Biochemist: The target is a DUF3996 domain-containing protein from Balneolales, possibly just one domain of it, and the binder is a 94-residue minibinder.

Target sequence: MKKLLLLLILTTFFAVSADAQGTQRSKGLGAIIGDPTGVSAALWTSSSNAFSAGAAWYLVGDSSLHLHVDYLFYRFDIIDVTKGDLPLYFGLGGRVRFDKEDKFGVRFPLGIAYHFENDPIELFLEIVPVLDLVPGTGISGNSGIGIRYYF

Starting design: HDDEKKKRKKERKAMVKLYKLVLDLFYATVKKIAKKGEIEAAILRLEEANYIQQEDKEKYEADDGDDKEDNLKFIAIIDSFFEKSNALIAELSQ

Backbone model:
């Protein structure tokens, strides 16, 4: 019950932030593969910040459901390209993994993305250290390759 | 009991299809980046993807669980991607 309340609080925070200024095609849906694999969503709240969410499954061992929400900070000024953008990003988020014993952790995503000049497509790669807190303290990680379409 | 096993089998079948689809789209997208003249960006994306996929492949190879047959499918998808990725890197590097 308490983990559902935490998820609802994060979802409500995401909804309150939906009134983002200055970005057309601020909502994205897509997929991520890796550890774990599934669907991905994003919501840009400014020209450099976005929420990211995922619902995915681990493919090794017991197939367990993974849910996460991250707040991302993009830097568009580090890598220059002639067409499109090649931003780096980092962030902070939370993860719930539904297994025989439910697990909660704090996510620190680090990634790189490509944004096409004229297509509403984001290609991204990320590596995510995770600080596990429940049921016990530990270090783990997520990683993945993904694509999102913005509308 | 049996309903859960059928559900897991359906989920993993869908995940095999999704895994292949995303890797194929990733490759096609990187080729598009290269065609637009961003050669170094394309090579870097392929090298980063190779690194991540190698780590995933090792997890599939080490898994002794009930899904060993499906893990072979994921490994095959990753190996096919490595062949395409490495060939494209070589082409772009000449």
């Amino acid at each position: 019950m308490k983990k559902l309340l935490l998820l609802l609080i994060l979802t409500t925070f995401f909804a309150v932030s939906a009134d983002a200024q200055g970005t057309q095609r601020s909502k994205g849906l897509g997929a991520i593969i890796g550890d774990p694999t599934g669907v991905s969503a994003a919501l840009w709240t400014s020209s450099s910040n976005a929420f990211s969410a995922g619902a995915a499954w681990y493919l090794v061992g017991d197939s367990s459901l993974h849910l996460h929400v991250d707040y991302l900070f993009y830097r568009f000024d580090i890598i220059d390209v002639t067409k499109g953008d090649l931003p780096l990003y980092f962030g902070l988020g939370g993860r719930v993994r539904f297994d025989k014993e439910d697990k909660f952790g704090v996510r620190f995503p680090l990634g790189i993305a490509y944004h096409f000049e004229n297509d509403p497509i984001e290609l991204f790669l990320e590596i995510v250290p995770v600080l596990d807190l429940v049921p016990g303290t530990g270090i783990s990680g997520n990683s993945g390759i993904g694509i999102r379409y913005y509308f | 009991h049996d309903d859960e096993k059928k559900k897991r089998k359906k989920e993993r079948k869908a995940m095999v299809k999704l895994y292949k689809l995303v890797l194929d789209l990733f490759y096609a997208t990187v080729k598009k980046i290269a065609k637009k003249g961003e050669i170094e960006a394309a090579i870097l994306r392929l090298e980063e993807a190779n690194y991540i996929q190698q780590e995933d492949k090792e997890k599939y190879e080490a898994d002794d669980g009930d899904d060993k047959e499906d893990n072979l499918k994921f490994i095959a998808i990753i190996d096919s991607f490595f062949e395409k990725s490495n060939a494209l890197i070589a082409e772009l590097s000449q």

How does the binder sit?

Structural biologist: All structures and binding effects here are computed rather than measured. Binder helix 1 lies across the target's largely nonpolar strands: M15 meets target W57 and L59, Y19, V22 and L23 gather around target I33, and F26 reaches target L123 and I145. Helix 2 adds contacts alongside it. At the edges, binder K32 and K59 form salt bridges with target D119 and D35.

Biochemist: What does the first step, E48Q+D56G, do?

Structural biologist: Predicted affinity decreases. In helix 2, E48 only grazes target I112 and L125, while D56 rests against target G34. The variant cannot be placed reliably, so its contacts are unknown. Glycine may loosen the helix, but the mutations aren't tested separately. The starting design remains the reference.

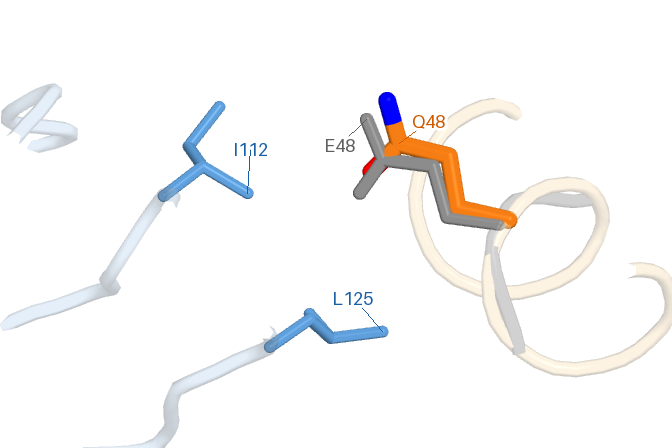
E48Q near target I112 and L125, with the variant laid onto the earlier pose; in close-ups the old side chain is gray, the new one orange and the target's residues blue. Dashes in these pictures mark polar contacts in a single prediction; the text counts only contacts that most of the models share.

Biochemist: What about I33A+Y60L?

Structural biologist: Predicted affinity is essentially unchanged, so the reference stays. Binder I33 in helix 1 lies against target Y114 and F116, whereas alanine just brushes Y114. In helix 2, leucine keeps only a light touch on target L59 and V60, where tyrosine sat firmly. Binder D56 picks up target L59, which may offset some of the loss.

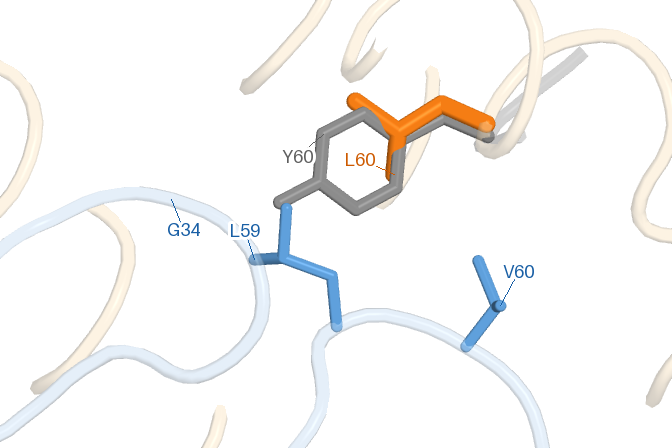
Y60L beside target G34, L59 and V60.

Biochemist: And M15D+D56E?

Structural biologist: That variant is predicted to bind more weakly and is set aside. M15 nestles among target T37, W57 and L59, a mostly greasy spot where a charge would probably be costly. But D56 also lengthens next to target G34, and without a dependable pose I can't divide the blame.

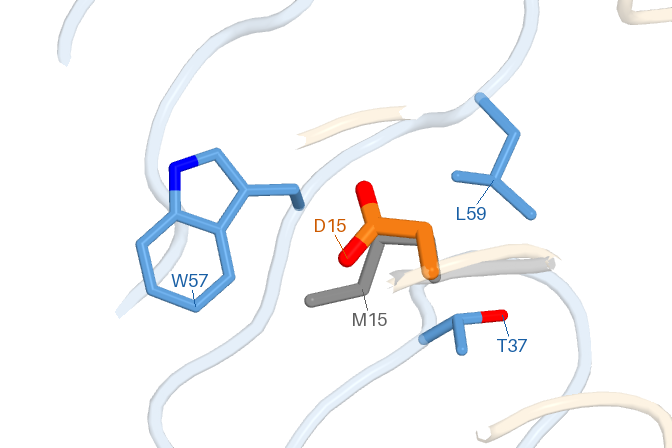
M15D with target T37, W57 and L59, the variant laid onto the earlier pose.

Biochemist: How does K36F+Y60L fare?

Structural biologist: Predicted affinity increases, and this becomes the reference. K36 in helix 1 hardly reaches target F116 and D119, while phenylalanine settles against target K83. L60 keeps contact with target V60, and binder D56 gains target L59. The ring may bury more surface than lysine did, though neither mutation is tested alone.

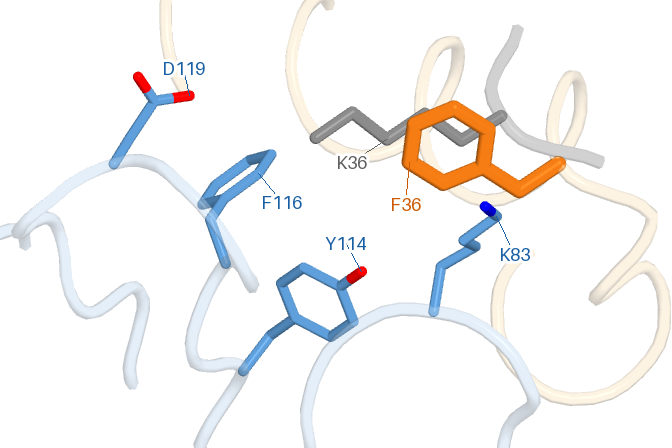
K36F among target K83, Y114, F116 and D119.

Biochemist: What happens with M15Y+L23Y?

Structural biologist: Predicted affinity decreases sharply, and both are dropped. In the reference, these helix 1 residues lie directly on the target, M15 on T37 and L59, and L23 on I33. Two rigid rings with polar tips may be hard to accommodate there, but no trustworthy pose emerges to show it.

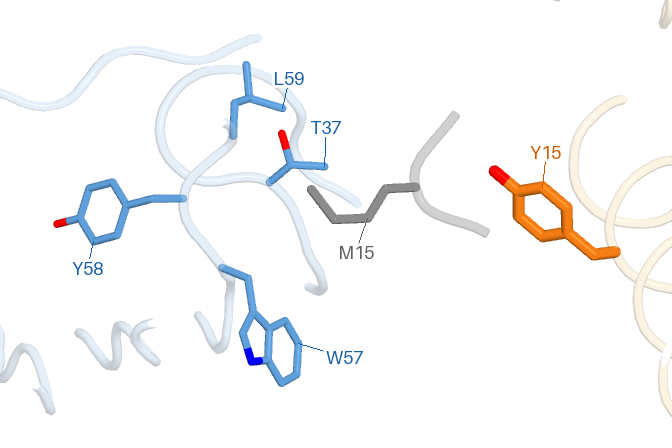
M15Y near target T37, W57, Y58 and L59, the variant laid onto the earlier pose.

Biochemist: Next is E38Y+K59E.

Structural biologist: It is predicted to bind more weakly, so the reference holds. E38, in the loop after helix 1, touches target V81 and hydrogen-bonds to the backbone of target T82. K59 in helix 2 pairs with target D35, which glutamate should repel. Either change could matter, and the variant's placement is uncertain.

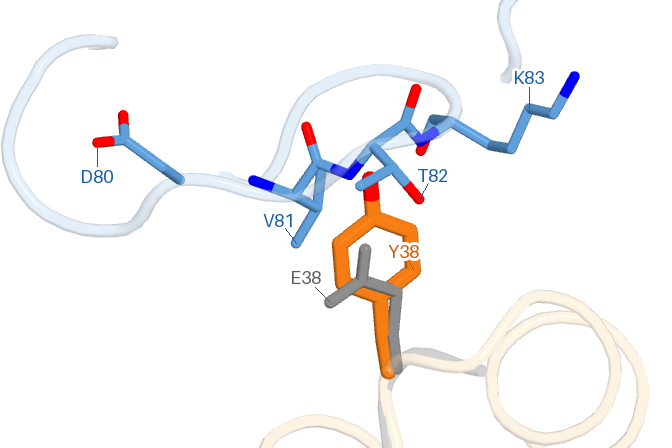
E38Y beside target D80, V81, T82 and K83, the variant laid onto the earlier pose.

Biochemist: And E38L by itself?

Structural biologist: Predicted affinity decreases steeply, and it isn't kept. A leucine side chain cannot hydrogen-bond to target T82, and it could also alter the binder's loop. Together with the tyrosine result, that suggests glutamate suits this spot, although again there is no reliable structure to inspect.

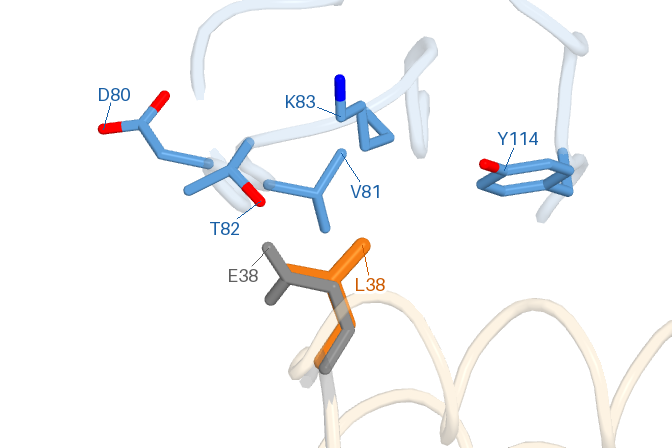
E38L near target D80, V81, T82, K83 and Y114, the variant laid onto the earlier pose.

Biochemist: What does R45H+D63N give?

Structural biologist: A decrease in predicted affinity, leaving the reference as it is. R45 in helix 2 leans on target I112, and the loop residue D63 on target V60. Histidine lacks arginine's reach and asparagine removes a charge, but with the new arrangement unresolved, neither can be singled out.

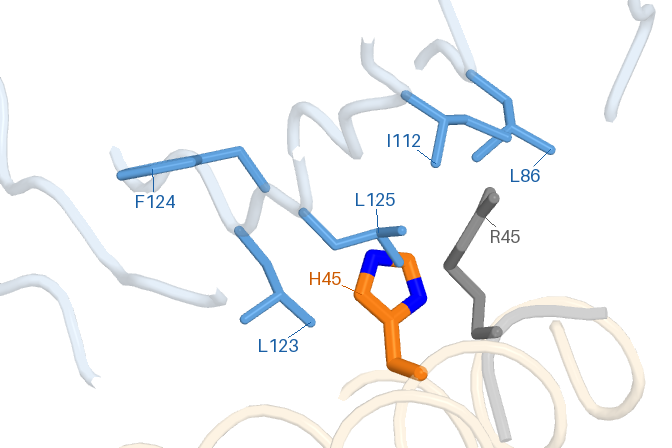
R45H with target L86, I112, L123, F124 and L125.

Biochemist: How about T29L?

Structural biologist: This one is predicted to bind more tightly and becomes the reference. T29 in helix 1 contacts target F116 and L123, whereas leucine lies on target I147, suggesting that the binder shifts along the strands. Binder K59 also loses its close contact with target D35. Leucine probably suits this nonpolar surface better than a hydroxyl-bearing side chain, and it favors a helix more.

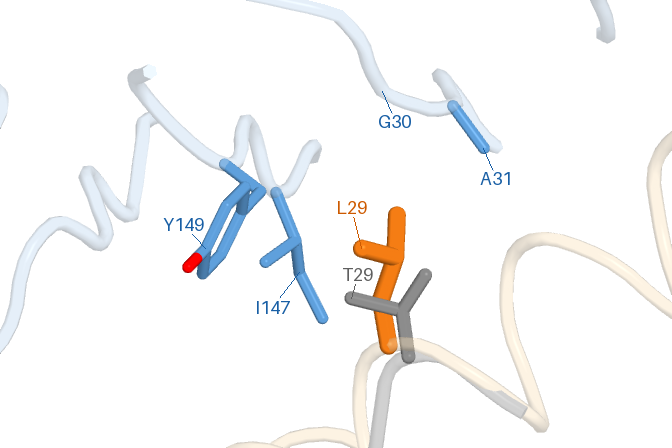
T29L with target G30, A31, I147 and Y149, the old binder laid onto the new pose.

Biochemist: What follows from L18F?

Structural biologist: Predicted affinity increases greatly, making this the new reference. L18 in helix 1 contacts target W57. Phenylalanine keeps that and spreads over target G38, V39 and A56, while binder A14 also comes against W57. Glycine and alanine likely leave a shallow hollow that a flat ring fills well, with the tryptophan at its side.

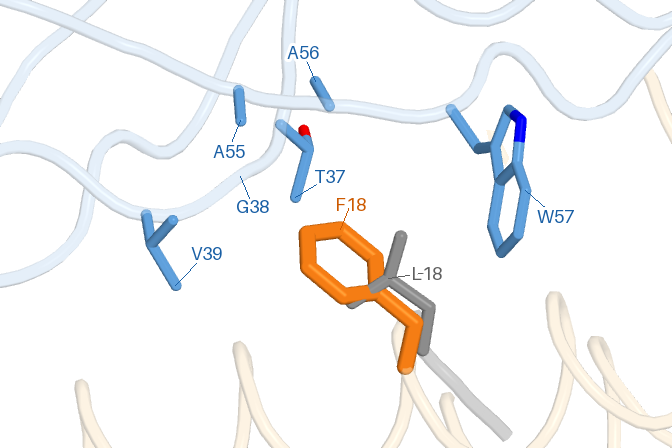
L18F among target T37, G38, V39, A55, A56 and W57.

Biochemist: And H1D+E48L?

Structural biologist: Predicted affinity stays about level, so neither is adopted. Binder position 1 has no lasting target contact with either residue. L48 sits against target I145, which glutamate only skims, and binder A49 gains target I33. However, binder A14 leaves target W57, so gains and losses may cancel.

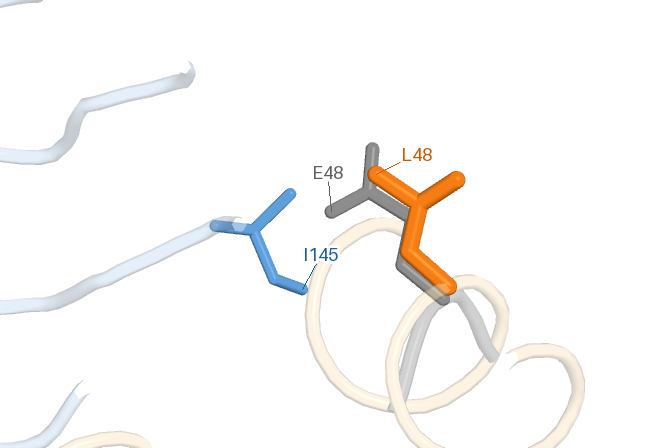
E48L beside target I145.

Biochemist: What does S80D do?

Structural biologist: It leaves predicted affinity much the same, and the reference stands. Position 80 is in helix 3, where neither serine nor aspartate consistently meets the target. Binder F26 and I33 pick up contacts elsewhere, with no evident benefit.

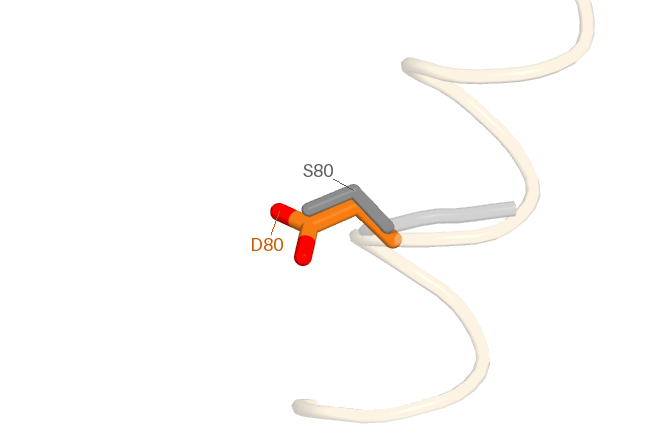
S80D, with no target residue close enough to be drawn.

Biochemist: Then Q53A?

Structural biologist: The variant is predicted to bind far more weakly and is discarded. Q53 in helix 2 rests on target I33, and alanine is probably too short to do so. The complex can't be modelled with any certainty, but the result suggests that even a polar side chain can supply important packing.

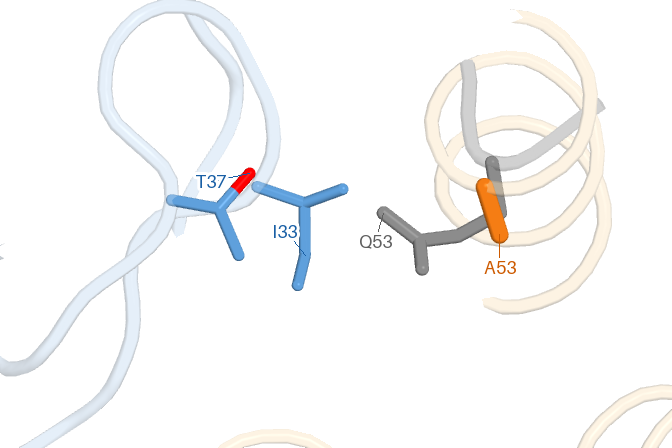
Q53A near target I33 and T37, the variant laid onto the earlier pose.

Biochemist: What about E48L alone?

Structural biologist: Predicted affinity decreases, so E48 stays. As before, leucine makes fuller contact with target I145 while binder A14 loses target W57. Covering one more nonpolar residue may disturb the fit elsewhere. The contacts don't clearly explain why the version with H1D fares differently.

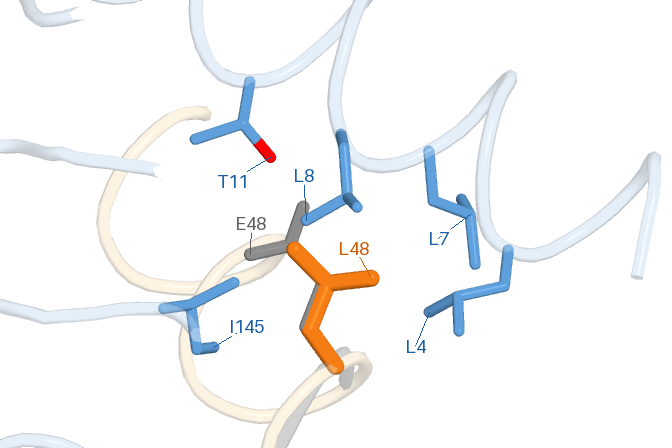
E48L with target L4, L7, L8, T11 and I145, the old binder laid onto the new pose.

Biochemist: How does L29A compare?

Structural biologist: It is predicted to bind more weakly, and leucine is retained. L29 covers target G30 and I147, while alanine keeps only I147. Binder F36 also loses target P120, though binder F26 and I33 gain contacts. Since leucine outperforms both threonine and alanine, nonpolar bulk seems to count here, beyond a preference for helix.

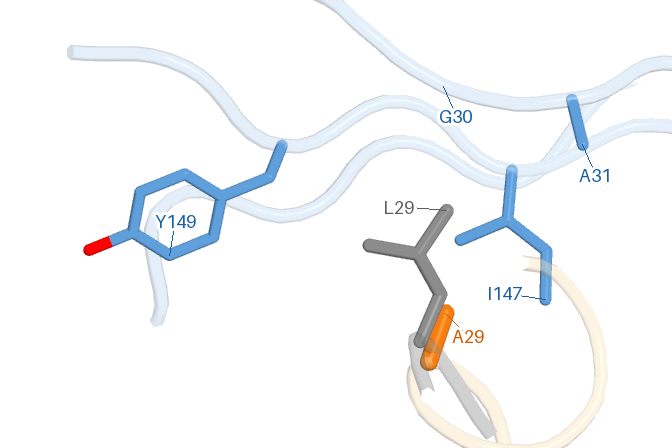
L29A with target G30, A31, I147 and Y149.

Biochemist: And V22L?

Structural biologist: Predicted affinity decreases markedly, and the reference is unchanged. V22 in helix 1 sits on target T37 and G38. Leucine keeps those and adds target A31 and V39, and binder E38 is no longer close to the like-charged target D119. That all looks favorable, so the contacts don't account for the result. Perhaps the longer side chain strains an already snug fit.

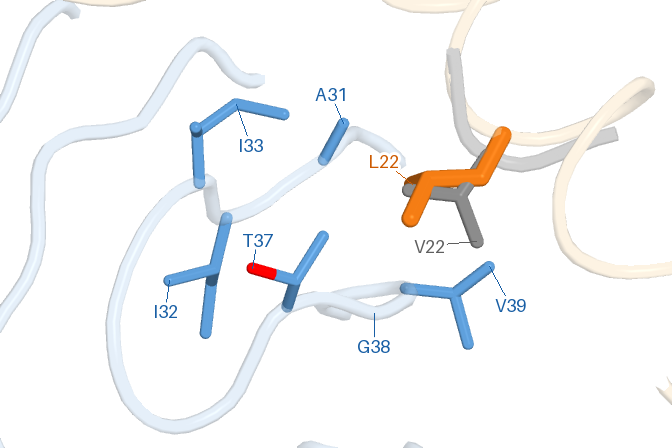
V22L among target A31, I32, I33, T37, G38 and V39.

Biochemist: Which design comes out best overall?

Structural biologist: The one carrying L18F+T29L+K36F+Y60L. It is predicted to bind far more tightly than the starting design, and its interface is modelled with confidence.

Final design: HDDEKKKRKKERKAMVKFYKLVLDLFYALVKKIAKFGEIEAAILRLEEANYIQQEDKEKLEADDGDDKEDNLKFIAIIDSFFEKSNALIAELSQ

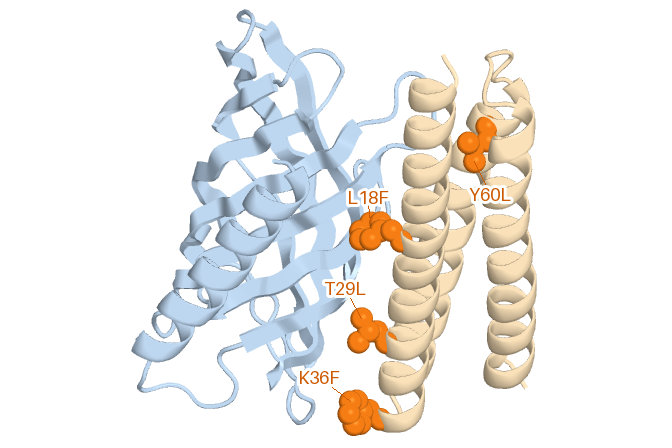
The whole final complex, with the target pale blue, the binder pale orange and the side chains that differ from the start as orange spheres.

Biochemist: So what does this target want from a binder?

Structural biologist: The predictions favor a nonpolar helix face matched in size to the target's strands. On the binder, that means an aromatic ring at 18 over target G38, V39, A56 and W57, a compact valine at 22, and leucine at 29 against target G30 and I147. Binder M15 on target W57 and F26 on target A31, I33 and I147 extend that face. F36 ends up against target D119, P120 and I121, and L60 against target L59 and V60, though their benefit is seen only as a pair.

Some polar binder residues look worth keeping. Q53 covers target I33, and R45 now lies along target L123, I145 and I147, hydrogen-bonding to the backbone of target F124 and G146. Glutamate at 38 beats leucine, although that comparison predates its move to target F116, near D119.

The predictions argue against enlarging binder position 22, trimming 29 or 53 to alanine, or putting leucine at 48 on its own. Aspartate at 15, tyrosine at 15 or 23, and charge reversal at 59 are suspect too, but appear only in combinations. Extra contacts alone don't guarantee higher predicted affinity: the clearest gains come from nonpolar side chains that seem to fit the space available.